The binder covers a surface of phosphoglycolate phosphatase from Bacteroidota where several helices meet a loop bearing two prolines. Charged and polar side chains surround these small nonpolar rings.

Target sequence: MINFTGIKTIFWDFDGVIMDSMPIRDQGFIEILKDYPEDLVTQLLAYHKANGGLSRYVKFRYFFEEILKEKVSDAEVEQLANKFSTIMLKKLKNPDFLINQTVKFIQEHHENYQMFIVSGSEQSELREICKSVGIAKYFKGIFGSPTPKNQLVKNLIKKENINASKAILIGDSINDFEAAKVNKITFYGFNNPELKSVSLNYIQNFKEI

The starting design is a helical minibinder of 76 residues: MRSSGDFDDWLDRGEYEDFFLAFRYYVLGKNPELRERFRGDPEFEEFLREMMERYFNGDLDDEDLREELEEFLERR

The two are predicted to dock like this:
């Protein structure tokens, strides 16, 4: 049984923890790059998964320059990145993609904890999505890229005078584990069984809490 | 990866430039006309790098950044 007794602060990842958004982001890249060979787009998806903190501008530039080995202008990359952003805002402002067990826990317990979102998603996009799907009100703050996730946590611990020994980070990626580790807060994995090999704590179901 | 990993690791040049590109896109993505107006402008680039460091350190939020950009434009 997982026990949050004594915990005062929860840092929440967004993608894969609060919203089942990563398949939708993958679809966005596939849709935009549909005229390119699938195996090359698959390489981009692998790069995207490994580099959640990098902007979509950097990811599209990587696709052309490193995967395709072709020149691309800044204007062409910007146009693709803007199209991706438009698709994401259209698709992810949809409460059906919220992960029900996570949101139910947040709704039932938000008054018991100081809650923040710290995400690899672009901050202004993230804030708009959270507002649109009705969850923004549960968080003291919502933070995203371009600021690196480990830095977002560090800044909040300092600014909010958070006791790291009474704070946790709940995430679905190795990037979340590392952000917790460098900030000396306890990590809980969720929604990714691969994390069981690196994390001492793992949430199978929020009903266990 | 960064076994010692914290914010200071991105200052080691290669990662710094990737984060600067991400920041520049974030700021100019909402103001695309400024991208062409200030292309290759060293004063504007220096301004953005200063803003990025303050922003990443948590000294500025999005509203503060907007105000700083407006003030820079008024001087130009």

All structures and effects described here come from computation, with no experimental measurement. Each design is made from the reference, the best design so far, and compared with it. Mutations always refer to the binder.

The first design carries F56T. Phe56, in binder helix 4, rests on the target's Pro146, Thr147 and Pro148, while its backbone hydrogen-bonds to target Asn155. Our model estimates that F56T greatly diminishes binding. Threonine keeps the backbone bond but leaves the proline loop for target Gln151, and binder Tyr26 loses its hold on target Ser124. A small, polar side chain probably suits this spot poorly.

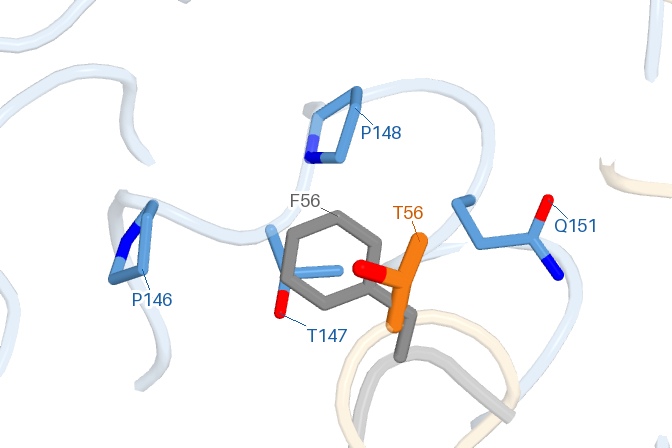
F56T, with the old side chain gray, the new one orange, and target Pro146, Thr147, Pro148 and Gln151 blue. Dashes in these pictures mark polar contacts in a single prediction; a bond that most other predictions lack is treated as absent in the text.

Y26H alters helix 2, where Tyr26 lies against target Glu122, Gln123, Ser124 and Pro146 and hydrogen-bonds to the Ser124 backbone. By the model's reckoning, this variant is a weaker binder than the reference. Histidine retains only the Pro146 contact, likely because its shorter side chain cannot span the patch.

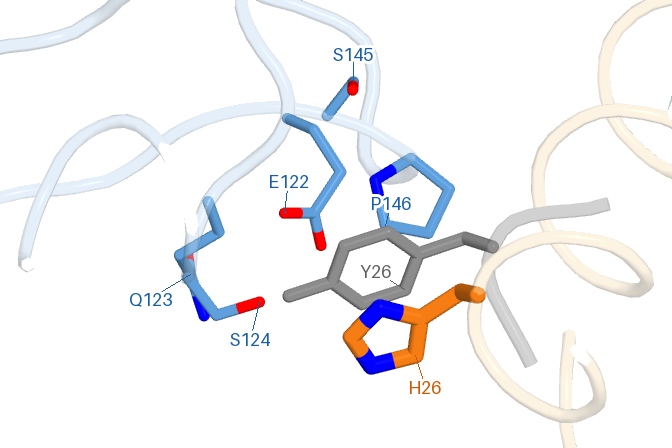
Y26H beside target Glu122, Gln123, Ser124, Ser145 and Pro146.

F56K returns to the phenylalanine on the target's proline loop. With lysine there, the binder is predicted to grip the target far worse, and it cannot be placed reliably. A plausible reason is the cost of holding a charged group against nonpolar rings.

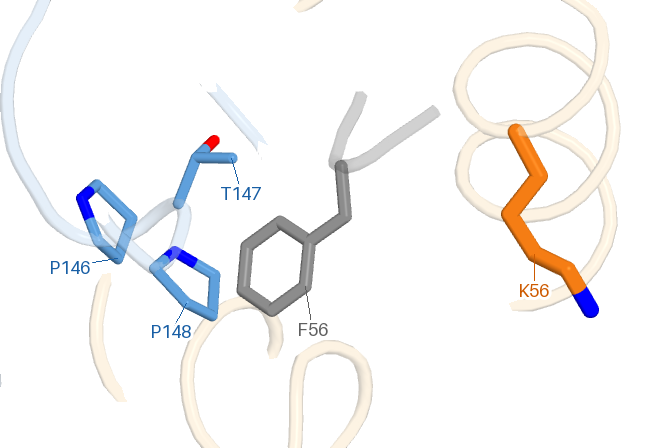
F56K laid onto the earlier design's pose, with target Pro146, Thr147 and Pro148.

D6R/F56V/N57L changes Phe56 together with Asp6, which has no steady target contact, and Asn57, which grazes target Gln151 and Asn155. Against the target, the combination makes for a better binder in the model, and it becomes the reference. Arg6 reaches target Asn150, Val56 leans on Gln151 and keeps the backbone bond to Asn155, and Leu57 remains marginal. The backbone of binder Gly29 also gains a hydrogen bond to target Asn82. Valine resembles threonine in shape and contacts, so its nonpolar character may matter, but no single mutation can be credited.

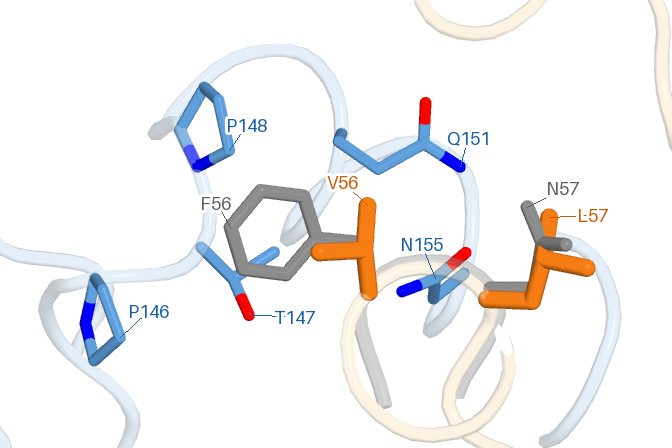
F56V/N57L near target Pro146, Thr147, Pro148, Gln151 and Asn155.

K30R replaces a binder loop lysine that now only brushes target Asn82 and Ser85. Our model estimates that it diminishes binding. Arg30 skims target Ser124, the new Gly29 bond disappears, and binder Arg35 and Val56 stop packing against target Glu78 and Gln151, respectively. Since the charge is unchanged, the bulkier tip may be disturbing the fit.

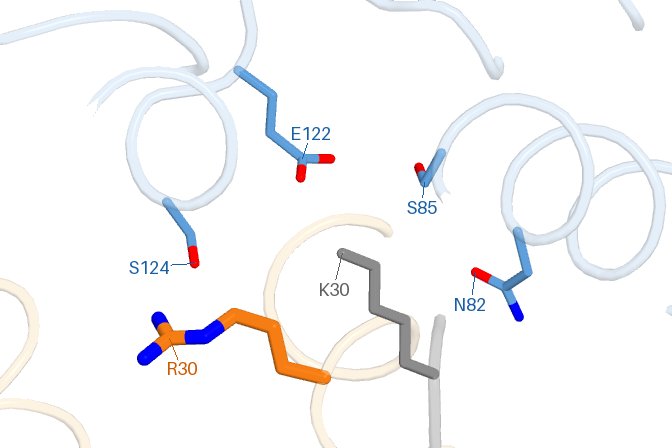
K30R with target Asn82, Ser85, Glu122 and Ser124.

F19L/L21V/F23N reworks helix 2. Phe19 sits on target Pro148, Leu21 lightly touches target Tyr57 and Arg61, and Phe23 grazes target Pro146. By the model's reckoning, the variant is a far weaker binder than the reference, with no dependable pose. Removing so much hydrophobic bulk could harm either the interface or the binder's own fold.

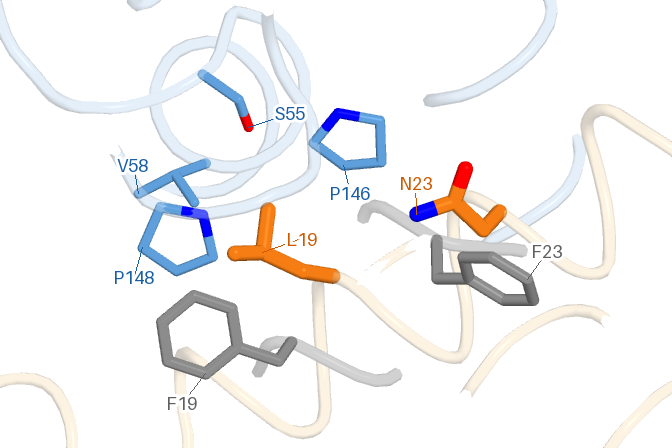
F19L/F23N with target Ser55, Val58, Pro146 and Pro148.

D64E lengthens an acidic residue in helix 5 that has no steady target contact. With it, the binder is expected to grip the target much worse. Glu64 also stays clear of the target. Elsewhere, binder Tyr26 trades its bond to the target's Ser124 backbone for another with that serine, which binder Lys30 now bonds to as well. Binder Tyr25 loses its packing against target Glu78, and Gly29 its bond to target Asn82. The contacts do not explain how this mutation causes so large an effect.

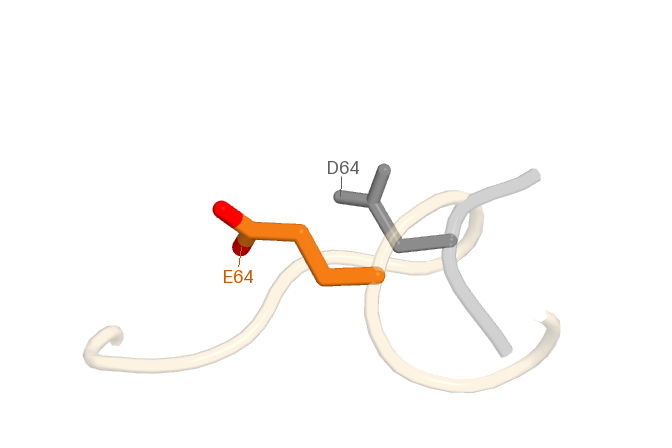
D64E, with no target residue close enough to be drawn.

In A22D/V56M/L60F, the outgoing Ala22 skims target Ser55, Val58 and Pro146, Val56 rests on target Gln151, and Leu60 has no steady target contact. The set makes for a worse binder in the prediction. Asp22 hydrogen-bonds to Ser55, Met56 reaches target Pro146 and Thr147, and Phe60 stays unengaged. Other contacts appear, including a salt bridge from binder Arg24 to target Asp74. However, binder Tyr25 loses its packing against target Arg56 and Ala81 and a bond to Asn82, which may outweigh the gains.

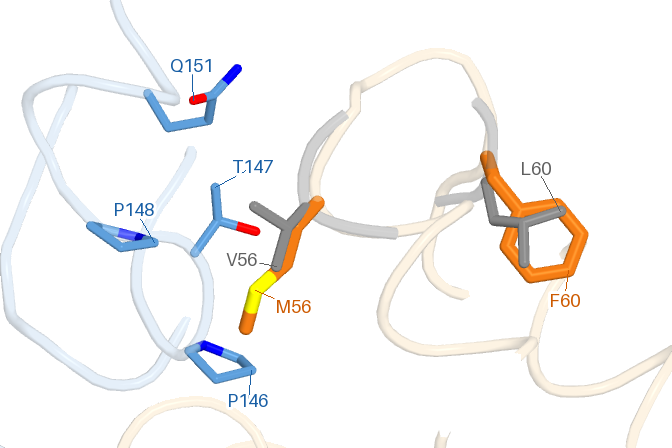
V56M/L60F with target Pro146, Thr147, Pro148 and Gln151.

R6W/R35E/V56Q replaces Arg6 and Val56, which touch target Asn150 and Gln151, and Arg35 of helix 3, which forms a salt bridge with target Glu78. Our model estimates that binding falls sharply, and it finds no trustworthy pose. Repulsion between the new Glu35 and target Glu78 could contribute, as could a polar residue at binder position 56.

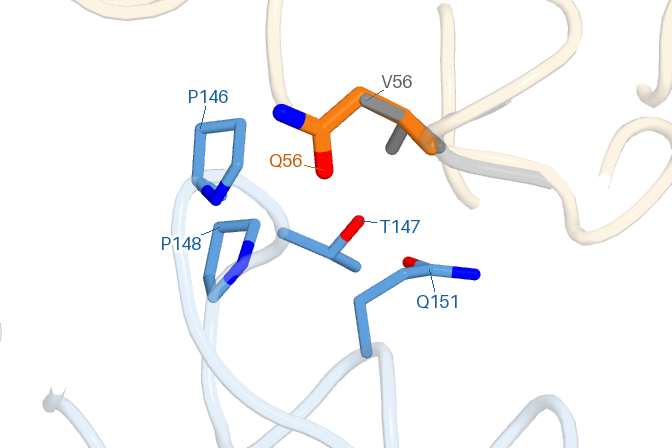
V56Q laid onto the earlier design's pose, with target Pro146, Thr147, Pro148 and Gln151.

Next comes S4Q/Y26Q/D62S. Ser4 grazes target Lys154, Tyr26 spans target Glu122, Ser124 and Pro146, and Asp62 in helix 5 hydrogen-bonds to target Gln123 and pairs with Arg127. By the model's reckoning, this is a much weaker binder than the reference. The pose shifts, Gln26 settles against target Tyr57 and Pro146, and neither Gln4 nor Ser62 holds a steady contact. Losing both the ring and the salt bridge probably loosens this part of the interface.

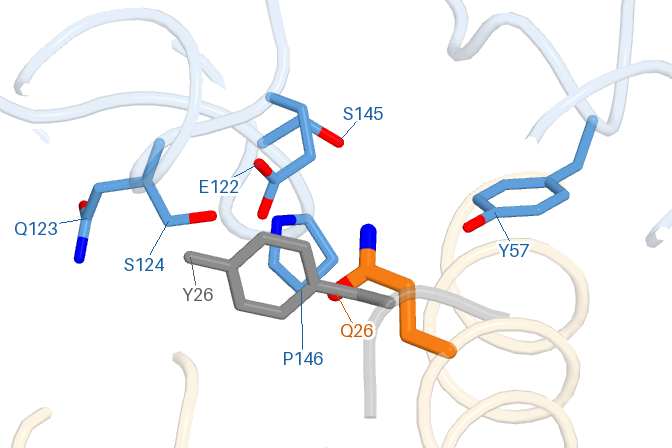
Y26Q with target Tyr57, Glu122, Gln123, Ser124, Ser145 and Pro146.

R35N puts a short, neutral amide in place of the arginine that packs and pairs with target Glu78. With it, the binder is predicted to grip the target better, and this design becomes the reference. Asn35 hydrogen-bonds to Glu78 while binder Arg39 takes over the salt bridge. The smaller residue may make room for this arrangement, which apparently offsets the approach of binder Glu36 to the like-charged Glu78.

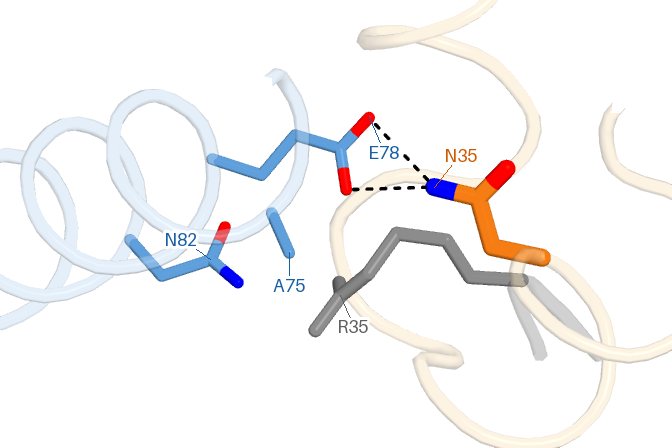
R35N with target Ala75, Glu78 and Asn82.

Y25F/K30R/N35A involves Tyr25, which nestles among target Arg56, Tyr57, Glu78, Ala81 and Asn82 and hydrogen-bonds to Ala81 and Asn82. Lys30 now pairs with target Glu122, and Asn35 bonds to Glu78. In the model, these mutations make for an essentially unchanged binder, so the reference stays. Phe25 keeps the packing without the hydrogen bonds, while Arg30 and Ala35 make only glancing contacts. This suggests that the ring matters more than its hydroxyl, although opposing effects could be cancelling.

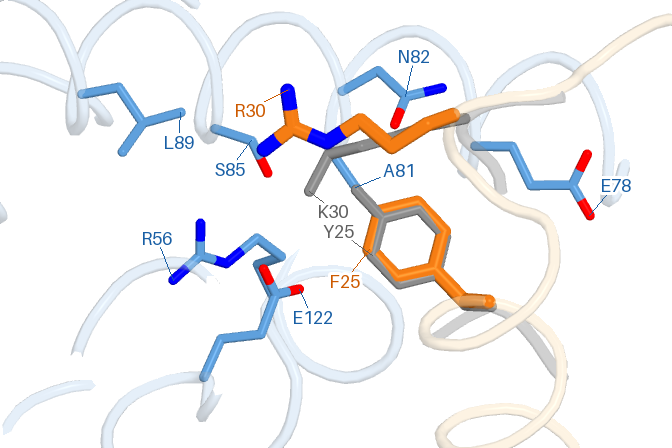
Y25F/K30R with target Arg56, Glu78, Ala81, Asn82, Ser85, Leu89 and Glu122.

A22H/Y25Q/Y26T replaces Ala22, which brushes target Ser55 and Val58, and the neighboring tyrosines that cover the patches around target Ala81 and Ser124. Our model estimates that this greatly diminishes binding, leaving no reliable pose. Glutamine and threonine probably cannot stand in for broad aromatic faces, and histidine may add crowding.

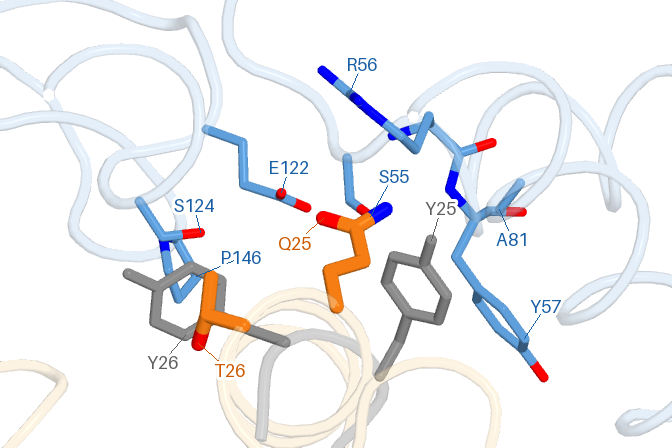
Y25Q/Y26T laid onto the earlier design's pose, with target Ser55, Arg56, Tyr57, Ala81, Glu122, Ser124 and Pro146.

N35R/V56T/L57E changes Asn35, bonded to target Glu78, and Val56 and Leu57, both beside target Gln151 and Asn155. By the model's reckoning, the variant binds far more weakly than the reference. Arg35 regains its salt bridge, Thr56 keeps only the backbone bond, and Glu57 remains peripheral. The pose shifts, pulling binder Tyr25 away from target Arg56 and Ala81. Both the restored arginine and a more polar helix 4 may contribute.

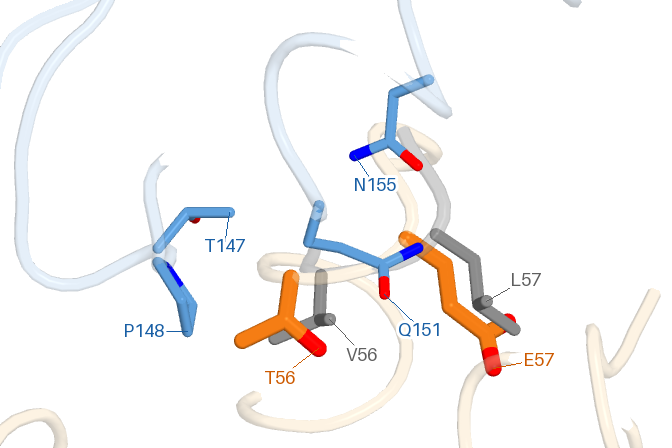
V56T/L57E with target Thr147, Pro148, Gln151 and Asn155.

D9E extends a helix 1 aspartate that has no steady target contact. With it, the binder is expected to grip the target about the same, and the reference is kept. Glu9 is equally unengaged, so its extra length is presumably easy to accommodate.

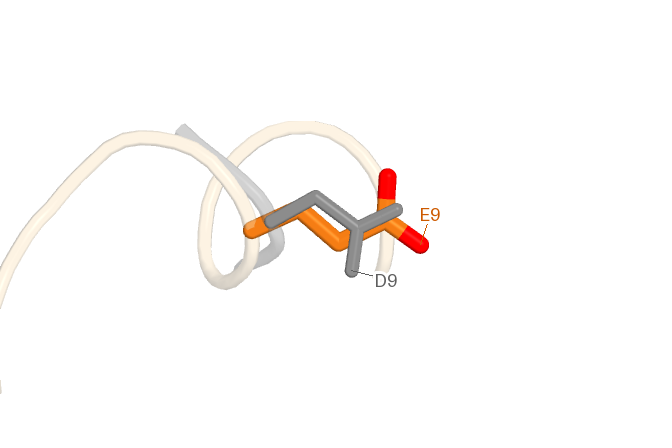
D9E, with no target residue near enough to be shown.

F19S swaps the helix 2 ring that now covers target Pro146, Thr147 and Pro148 for a small hydroxyl side chain. Against the target, it makes for a worse binder in the prediction. Ser19 has no steady contact, and binder Tyr26 loses its bond to the target's Ser124 backbone. Binder Phe23 and Tyr26 gain packing against target Pro146 and Gln123, respectively, but apparently cannot replace the missing ring.

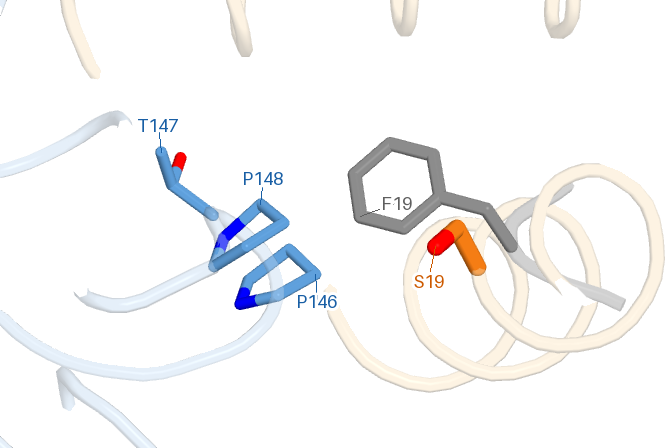
F19S with target Pro146, Thr147 and Pro148.

G29S/G58Y/D62Y alters two loop glycines and an aspartate. Gly29 bonds through its backbone to target Asn82, Gly58 grazes target Asn155, and Asp62 holds target Gln123 and Arg127. Our model estimates a large loss of binding and cannot settle on a pose. The loops may need glycine's backbone freedom, and tyrosine cannot supply the charge for a salt bridge.

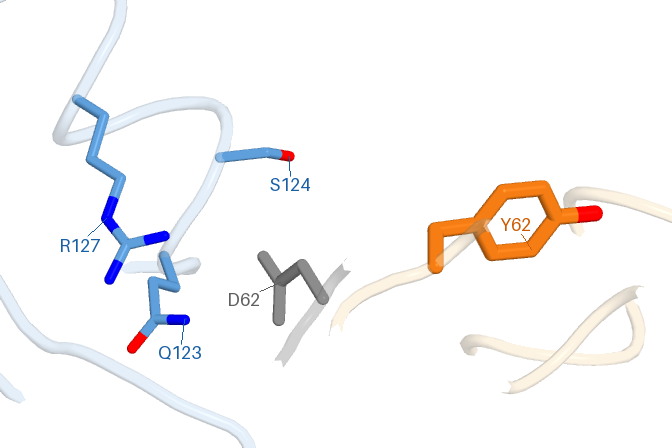
D62Y with target Gln123, Ser124 and Arg127.

V56F restores the original residue where valine touches target Gln151 and bonds through its backbone to Asn155. By the model's reckoning, the variant is about as good a binder as the reference, which keeps its valine. Phe56 returns to the proline loop as binder Phe19 gives up target Pro146 and Thr147, so the rings may be sharing one job. The tie hints that the earlier gain from D6R/F56V/N57L owes more to the other mutations than to valine, though the background has since changed.

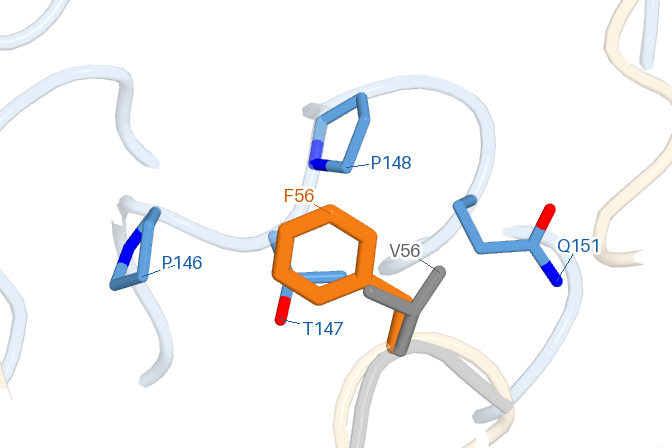
V56F with target Pro146, Thr147, Pro148 and Gln151.

The best design overall carries D6R/R35N/F56V/N57L. It is predicted to bind better than the start, and its interface is modelled with confidence.

Final sequence: MRSSGRFDDWLDRGEYEDFFLAFRYYVLGKNPELNERFRGDPEFEEFLREMMERYVLGDLDDEDLREELEEFLERR

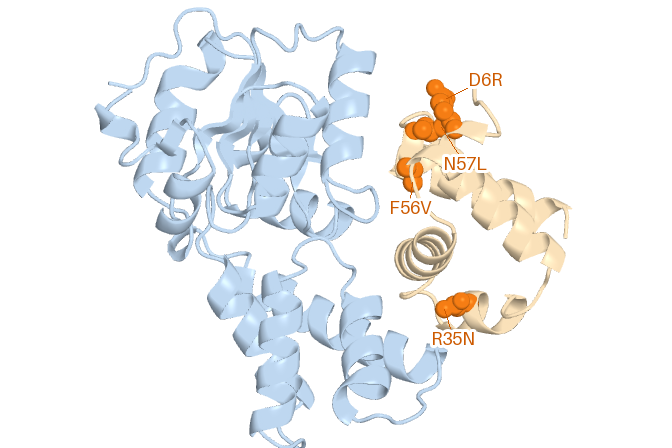
The whole final complex, with the target pale blue, the binder pale orange, and side chains that differ from the start as orange spheres.

For this target, the predictions favor an aromatic face on binder helix 2. Phe19 covers the target's proline loop, Tyr26 stretches from target Pro146 to the Ser124 backbone, and Tyr25 fills the patch around target Tyr57 and Ala81, where phenylalanine may also serve. At binder position 56 they favor a nonpolar side chain, with valine and phenylalanine about equal.

Around this core, the favored arrangement has binder Asn35 and Arg39 sharing target Glu78. It also retains an acid at binder position 62 opposite target Arg127 and glycines at binder positions 29 and 58, although these are tested only in combination. The predictions argue against shrinking the helix 2 rings, placing polar or charged residues at binder position 56, and, less certainly, putting an acid at binder position 35. They also counsel care with conservative swaps, since K30R and D64E each weaken modelled binding on their own.